The target is a DUF3168 domain-containing protein from Xaviernesmea: MSAAGPLQAALVAYLSADAPLTALIGAHGICDRLVPATTPRPYLRILDIDSRDISGDLMPLWEHGLRLLVVGPEGGHRVVETVAARLRLLLDNAALTLNGHHLASLACQSCRIRRDETLKGHVAELTLRAVTEPA

The starting design is a 69-residue minibinder: DLFDYEPSGDYREFGKWALERAKVIRYESPEEKEEFVEFVERYLSENGFRKGKWREKLIEKVREILESA

Modelled complex:
Amino acid sequence: MSAAGPLQAALVAYLSADAPLTALIGAHGICDRLVPATTPRPYLRILDIDSRDISGDLMPLWEHGLRLLVVGPEGGHRVVETVAARLRLLLDNAALTLNGHHLASLACQSCRIRRDETLKGHVAELTLRAVTEPA
Amino acid sequence: DLFDYEPSGDYREFGKWALERAKVIRYESPEEKEEFVEFVERYLSENGFRKGKWREKLIEKVREILESA
Repeated sequence: MSAAGPLQAALVAYLSADAPLTALIGAHGICDRLVPATTPRPYLRILDIDSRDISGDLMPLWEHGLRLLVVGPEGGHRVVETVAARLRLLLDNAALTLNGHHLASLACQSCRIRRDETLKGHVAELTLRAVTEPA
Repeated sequence: DLFDYEPSGDYREFGKWALERAKVIRYESPEEKEEFVEFVERYLSENGFRKGKWREKLIEKVREILESA
């Protein structure tokens, strides 16, 4: 069974438990589905999880690429920076508890902040890399 | 470094390399064999790969190869 579902669930639970983060994005500020245009900003969206089997001859291993998007208001590049900085602090080398899986590694790979013309605001895109093994 | 591994961030490739390198190191002194095991464990720790079943199995297999000469 793929660890992608348990990984996403653990990520949401972990981030939702952080009071400084929820003070920035609200108690319901983590979205993993279609986001209405009127959603209060800033908010965090989990864009996707891309998983691949990296097992060799030893034991099963899976590598996961995760993309997160912080969406800020117009003129709110500092707000987006603040949320992204908290996310990097929380997620780099974090020890998440996964149902049925062990998180072997979690790293923040990149963070890019840009103006998004479609969303009419600043966004931060964070790329994470996780490695999991069955528990 | 002593064992000429270039960092890649790909733990699968590192594991493959470690097992192949052990086949060469197994003909060396007991001291060099232990230095190699320590290197493998240090590389994984320094690159943020936590202790777990895969890591334990890798070390186990490396030691088995080192003792097979």

The site spans several strands and their neighboring loops. Target Ile54, Leu58, Met59, Leu61, Ala104 and Val131 offer nonpolar surface, while the backbone around target Asn93, Ala104 and Glu133 offers hydrogen bonds. The binder meets them mainly with its Gly48 to Lys51 loop and its third helix.

Every effect on binding described here is a computational judgment, drawn from how a structure prediction model rates the interface, and the structures too are computed rather than measured. Each mutant is built from and compared with the reference, meaning the best design so far.

## Mutant 1

Problem: What happens when the binder takes Phe49 to Arg, Lys51 to Thr, Trp54 to His and Lys57 to Arg?

Solution: The mutant comes out far behind in the prediction, with no reliable placement on the target. In the reference, Phe49 rests on target Leu61, Ala104 and Val131, and Trp54 on target Leu58, Met59 and Leu61. Polar replacements probably suit this greasy surface poorly, though no substitution is tested alone.

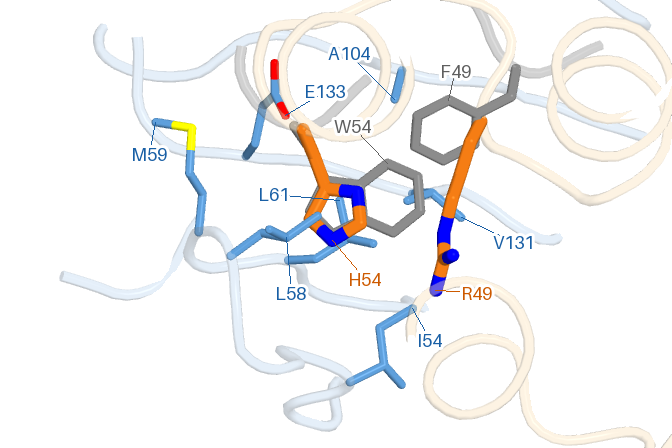
Trp54 to His and Phe49 to Arg, with old side chains gray, new ones orange, and target residues including Met59, Leu61 and Val131 blue. Each close-up shows one of several predicted models, with close polar atoms joined by dashes; the discussion ignores those that don't recur across predictions.

## Mutant 2

Problem: How does the binder fare with Tyr11 to Leu, Arg26 to Ala, Ser45 to Asp and Phe49 to Leu?

Solution: It is superior by the score and becomes the reference, carrying all four substitutions forward. Tyr11, in the first helix, only grazes the target, whereas Leu11 settles against target Ile54 and Val131. Leu49 keeps contact with target Leu61, and positions 26 and 45 make no lasting contact.

Elsewhere, binder Asp10 gains a salt bridge to target Arg52 and Trp54 a hydrogen bond to the backbone of target Ser55, while Arg50 loses some contacts around target Ala94. The smaller leucines may let the binder seat differently on the strands.

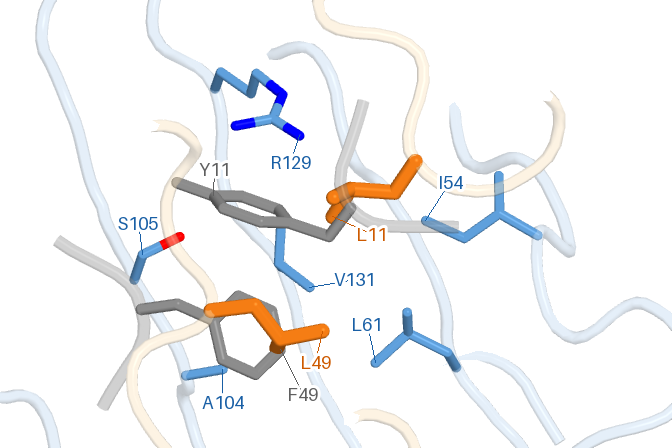
Phe49 to Leu and Tyr11 to Leu, beside target Ile54, Leu61 and Val131.

## Mutant 3

Problem: What follows from Gly9 to Asp and Leu19 to Phe in the binder?

Solution: The pair is predicted to be strongly deleterious, and no dependable complex emerges. Loop residue Gly9 only brushes target Arg129, and Leu19 in the first helix has no stable target contact, so the contacts explain little. The cost may lie in the binder's own fold.

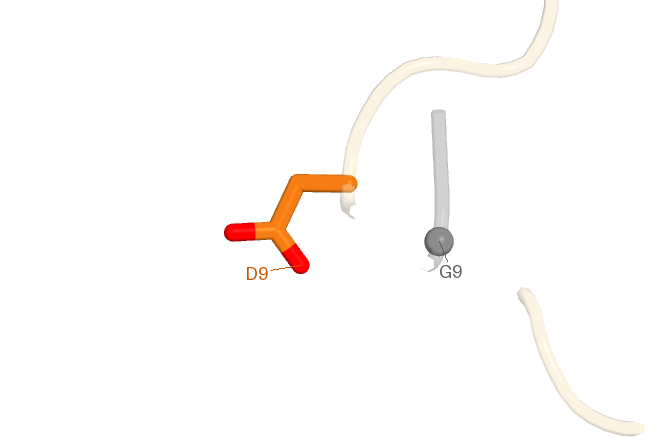
Gly9 to Asp, with no target residue close enough to draw.

## Mutant 4

Problem: What do Leu19 to Glu and Leu49 to Tyr do to the binder?

Solution: They are computed to be highly unfavorable, leaving its position uncertain. Tyrosine brings bulk and a hydroxyl where Leu49 meets target Leu61, and a charge at position 19 could unsettle the first helix. Either might be responsible.

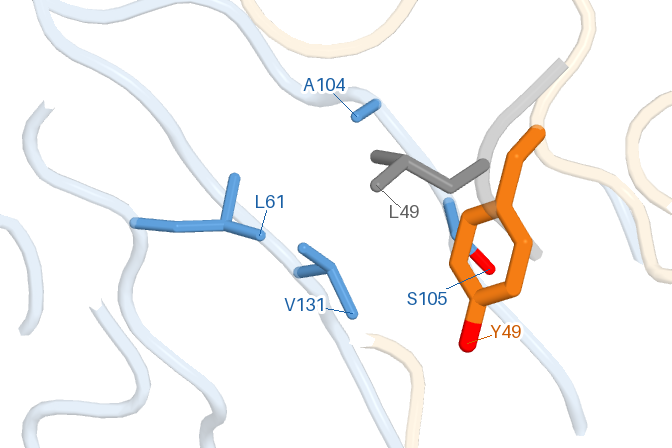
Leu49 to Tyr, among target Leu61, Ala104, Ser105 and Val131.

## Mutant 5

Problem: Where do Asn47 to Arg in the second helix and Lys57 to Asn in the third leave the binder?

Solution: It comes out far ahead in the prediction, and both substitutions enter the reference. Like the lysine, Asn57 lies against target Leu58 and Met59, but it adds a hydrogen bond to the Met59 backbone. A short amide plausibly fits this close approach well.

Arg47 gives up the backbone hydrogen bond that Asn47 makes to target Arg129. Meanwhile, binder Leu11 reaches target Leu61, Leu49 shifts from target Leu61 to Ala104, and Arg50 regains its bond to the backbone of target Asn93. The credit belongs to the pair.

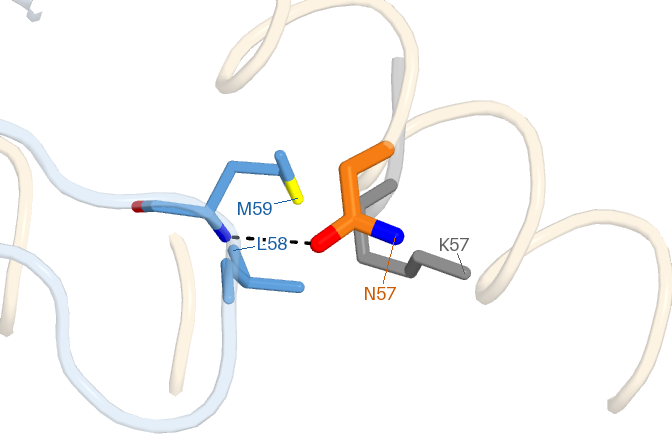
Lys57 to Asn, next to target Leu58 and Met59.

## Mutant 6

Problem: How does the binder respond to Lys16 to Arg, Arg50 to Gly, Lys53 to Pro and Asn57 to Arg?

Solution: The result is far inferior by the score. Arg50 hydrogen bonds to the backbone of target Asn93, Ala94, Leu103 and Ala104, and Gly50 keeps none of this. Pro53, which has no backbone NH, loses the bond to target Glu133, and Arg57 loses the one to target Met59. Together these losses likely account for the drop.

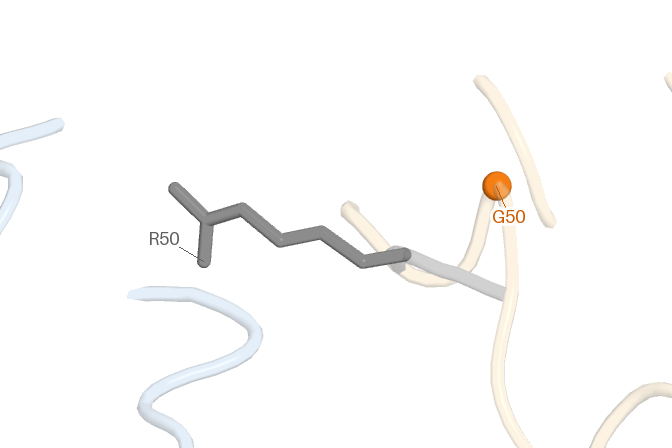
Arg50 to Gly, with the reference overlaid on the mutant's pose and no target residue near enough to draw.

## Mutant 7

Problem: What is the effect of binder Val24 to Ile and Glu56 to Asp?

Solution: The pair is predicted to be neutral, so the reference stays. Both are conservative changes at helical positions with no persistent target contact. Binder Leu11 no longer rests on target Leu61, nor Trp54 on target Ser55, at no evident cost.

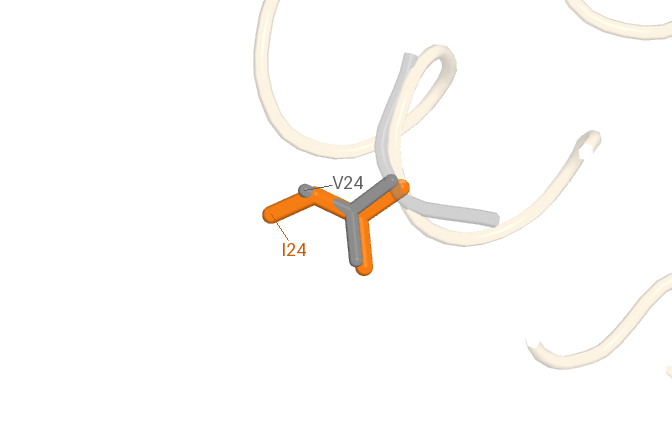
Val24 to Ile, with no target residue within drawing range.

## Mutant 8

Problem: What if the binder carries Asp10 to Tyr, Arg12 to Gln, Lys51 to Leu and Lys53 to His?

Solution: It falls far behind in the prediction and cannot be placed with confidence. Tyrosine cannot reproduce Asp10's salt bridge to target Arg52. The other substitutions alter residues that touch target Ile54, His102, Met59 and Glu133, so the damage may be shared.

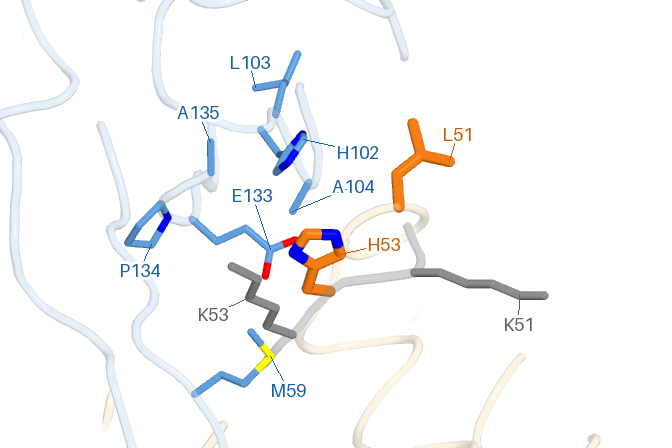
Lys53 to His and Lys51 to Leu, near target Met59, His102 and Glu133.

## Mutant 9

Problem: How do Arg50 to Gln, Lys51 to Arg, Leu58 to Phe and Lys61 to Arg affect the binder?

Solution: The set is computed to be very unfavorable, with no trustworthy bound arrangement. Glutamine can donate hydrogen bonds but may lack the reach of Arg50. Binder Leu58 and Lys61 both lean on target Leu58, where larger side chains could crowd the fit.

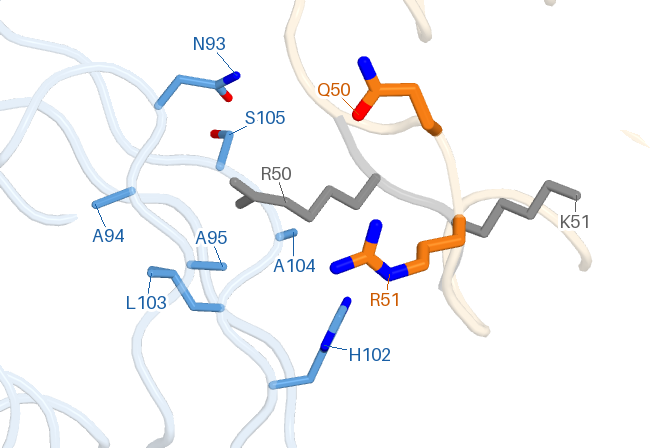
Arg50 to Gln and Lys51 to Arg, overlaid on the reference pose near target Asn93, His102 and Ala104.

## Mutant 10

Problem: What comes of binder Phe3 to Leu together with Val24 to Ile?

Solution: The mutant is about level by the score and is not carried forward. Neither position, one in the opening loop and one in the first helix, engages the target before or after, and both stay hydrophobic.

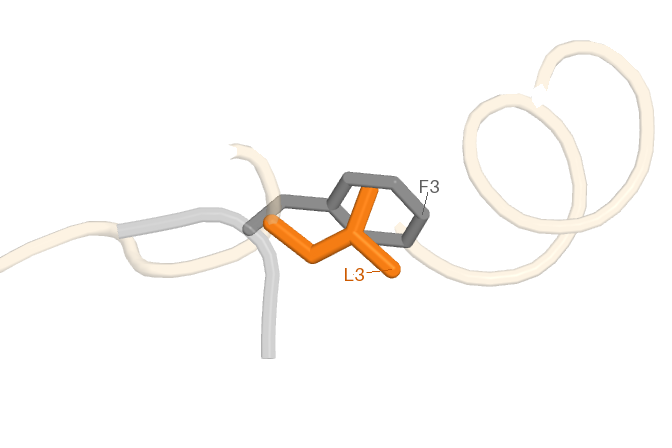
Phe3 to Leu, with no target residue close enough to show.

## Mutant 11

Problem: How does a binder with Leu49 to Phe, Arg50 to Phe, Asn57 to Ser and Leu58 to Gly compare?

Solution: It is greatly inferior by the score, and its docking is unresolved. Phe50 cannot supply arginine's side-chain hydrogen bonds, while Gly58 removes a side chain that meets target Leu58 and may loosen the third helix. Phe49 is a weaker suspect, since the starting design accommodates it.

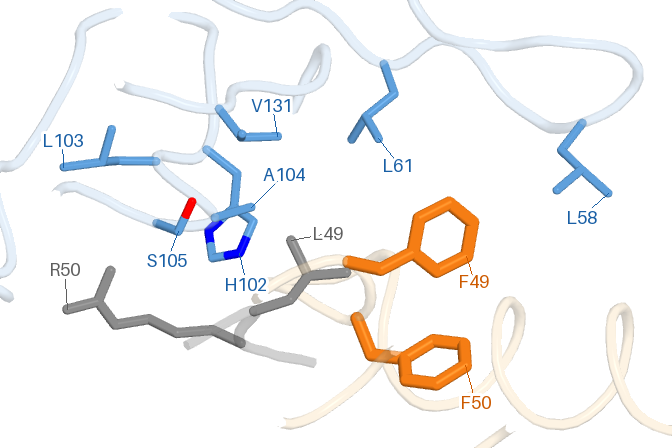
Arg50 to Phe and Leu49 to Phe, overlaid on the reference pose by target Leu61, Ala104 and Val131.

## Mutant 12

Problem: What results from Asp1 to Ser, Phe3 to Leu, Val24 to Glu and Asn57 to Asp in the binder?

Solution: The combination is predicted to be deleterious. Only position 57 touches the target, and Asp57 retains its contacts, including a hydrogen bond to the backbone of target Met59. Elsewhere, binder Leu11 leaves target Leu61, Leu49 moves from target Ala104 to Leu61, and Arg50 loses the backbone of target Asn93. Negative charge at 57 or 24 may alter the seating, but the local contacts do not show how.

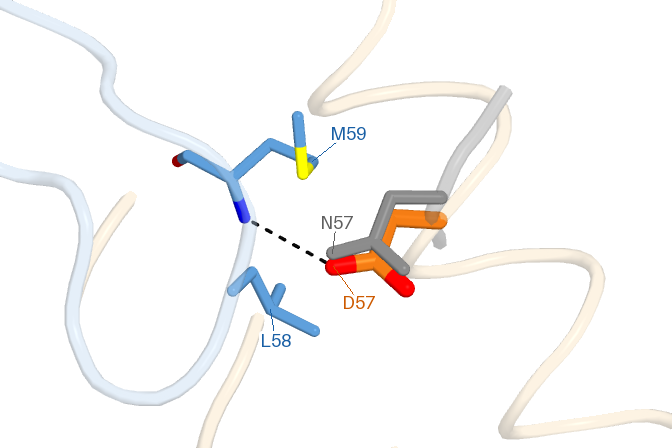
Asn57 to Asp, alongside target Leu58 and Met59.

## Mutant 13

Problem: Where does the binder stand after Asp10 to Asn, Leu19 to Ala, Arg50 to Pro and Lys61 to Gln?

Solution: It lands far behind in the prediction, without a credible pose. Asn10 lacks the charge that pairs with target Arg52. Pro50 has neither arginine's side chain nor a backbone NH, which probably disrupts the loop's pairing with target Ala104.

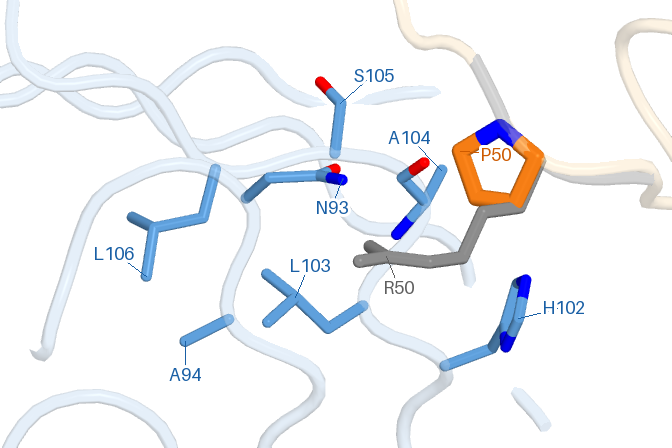
Arg50 to Pro, overlaid on the reference pose beside target Asn93, Ala94 and Ala104.

## Mutant 14

Problem: What happens with binder Leu11 to Gln, Gly48 to Ser, Lys51 to Met and Leu58 to Val?

Solution: These substitutions are computed to be strongly unfavorable, and the complex becomes uncertain. Gln11 puts a polar amide where leucine covers target Leu61 and Val131. Serine may also restrict the loop, and valine is less suited to a helix than leucine, so several causes are plausible.

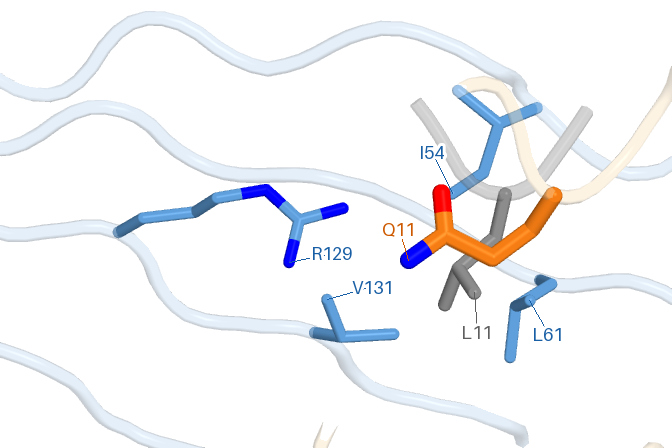
Leu11 to Gln, facing target Ile54, Leu61, Arg129 and Val131.

## Mutant 15

Problem: How do Arg12 to Phe, Arg50 to Thr, Gly52 to Asn and Lys53 to Leu play out in the binder?

Solution: By the score, this mutant is far inferior. Phe12 touches target Gly56 as well as Ile54, and Asn52 rests on target Glu133. However, Thr50 makes no lasting contact, and binder Trp54 loses hold of target Met59 and Glu133. The added packing seems unable to offset those losses.

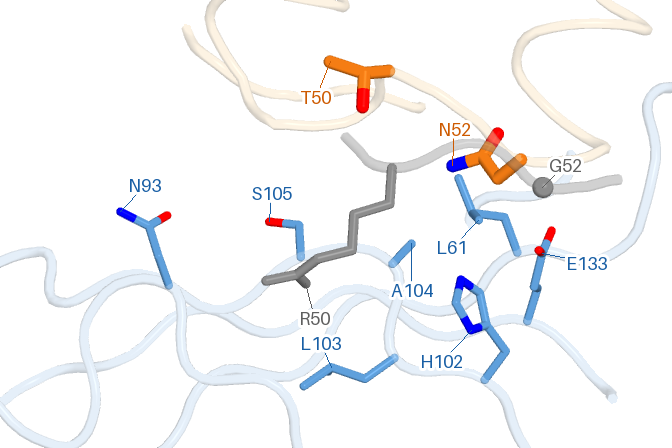
Arg50 to Thr and Gly52 to Asn, with target Asn93, Ala104 and Glu133.

## Mutant 16

Problem: What do Leu49 to Phe, Lys53 to Asn, Asn57 to Phe and Leu58 to Ala mean for the binder?

Solution: They are predicted to be severely deleterious, with no well-defined binding mode. Phe57 cannot make a side-chain hydrogen bond to target Met59, and Ala58 offers less surface to target Leu58. The third helix probably loses its close fit to that target loop.

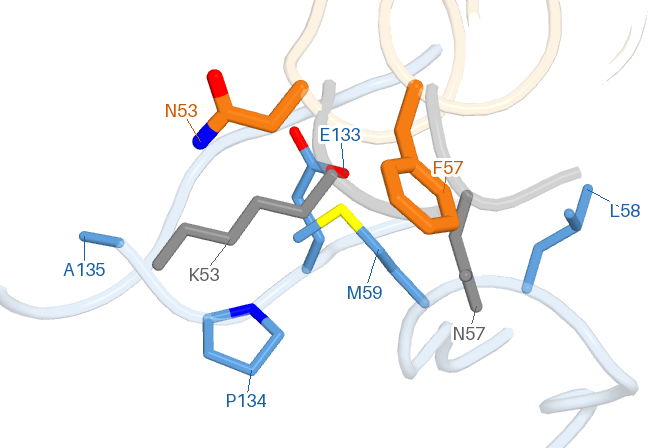
Lys53 to Asn and Asn57 to Phe, near target Leu58, Met59 and Glu133.

## Mutant 17

Problem: How does the binder do with Leu11 to Ile, Leu19 to Met, Gly48 to Leu and Arg50 to Phe?

Solution: It comes out far behind in the prediction. Phe50 finds nonpolar contact with target Leu61, Ala104 and Val131, and neighboring loop residues gain hydrogen bonds to target Ser105 and Asn93. Yet the Arg50 network is gone, Ile11 misses target Leu61, and binder Trp54 releases target Ser55. The rearranged loop appears to be a poor exchange.

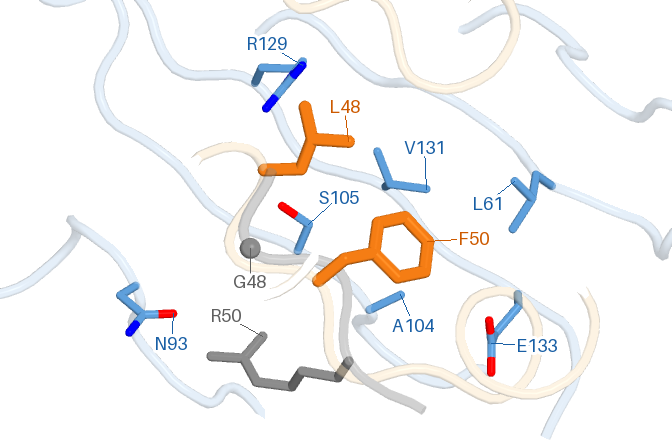
Arg50 to Phe and Gly48 to Leu, among target Leu61, Ala104, Ser105 and Val131.

## What the target wants

The best design overall is mutant 5: DLFDYEPSGDLREFGKWALERAKVIAYESPEEKEEFVEFVERYLDERGLRKGKWRENLIEKVREILESA

It carries Tyr11 to Leu, Arg26 to Ala, Ser45 to Asp, Asn47 to Arg, Phe49 to Leu and Lys57 to Asn. It is far superior to the start by the score, and its interface is modelled with confidence.

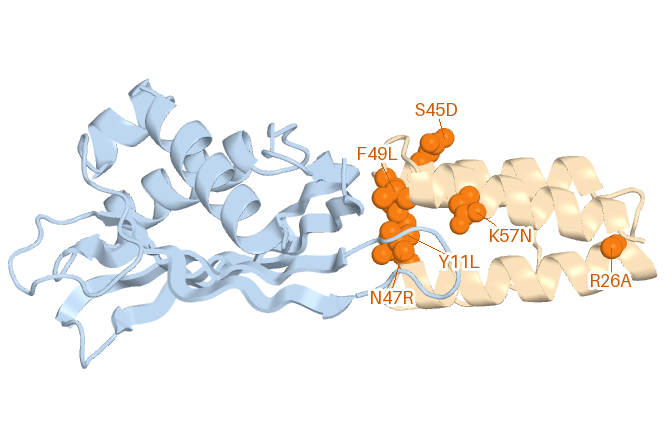
The final complex, with the target pale blue, the binder pale orange and side chains that differ from the start as orange spheres.

The predictions favor a binder that covers the target's nonpolar patches while hydrogen bonding to the exposed backbone beside them. Leucines at binder positions 11 and 49 suit target Leu61, Ala104 and Val131. Binder Trp54, Leu58 and Lys61 gather around target Leu58, and Arg12 rests on target Ile54.

For polar contacts, they favor a long hydrogen bond donor, arginine, at binder position 50, a small neutral amide at 57 for the backbone of target Met59, and an acid at 10 opposite target Arg52. The backbones of binder Lys51 and Lys53 add bonds to target His102 and Glu133.

They argue against replacing binder Arg50, since every mutant that does so falls far behind, though always with other substitutions present. With the same caveat, they disfavor polar side chains at binder positions 11, 49 and 54, resizing binder Leu58, and changing Leu19 despite its minimal target contact. Conservative substitutions away from the interface, at binder positions 3, 24 and 56, are predicted to make little difference.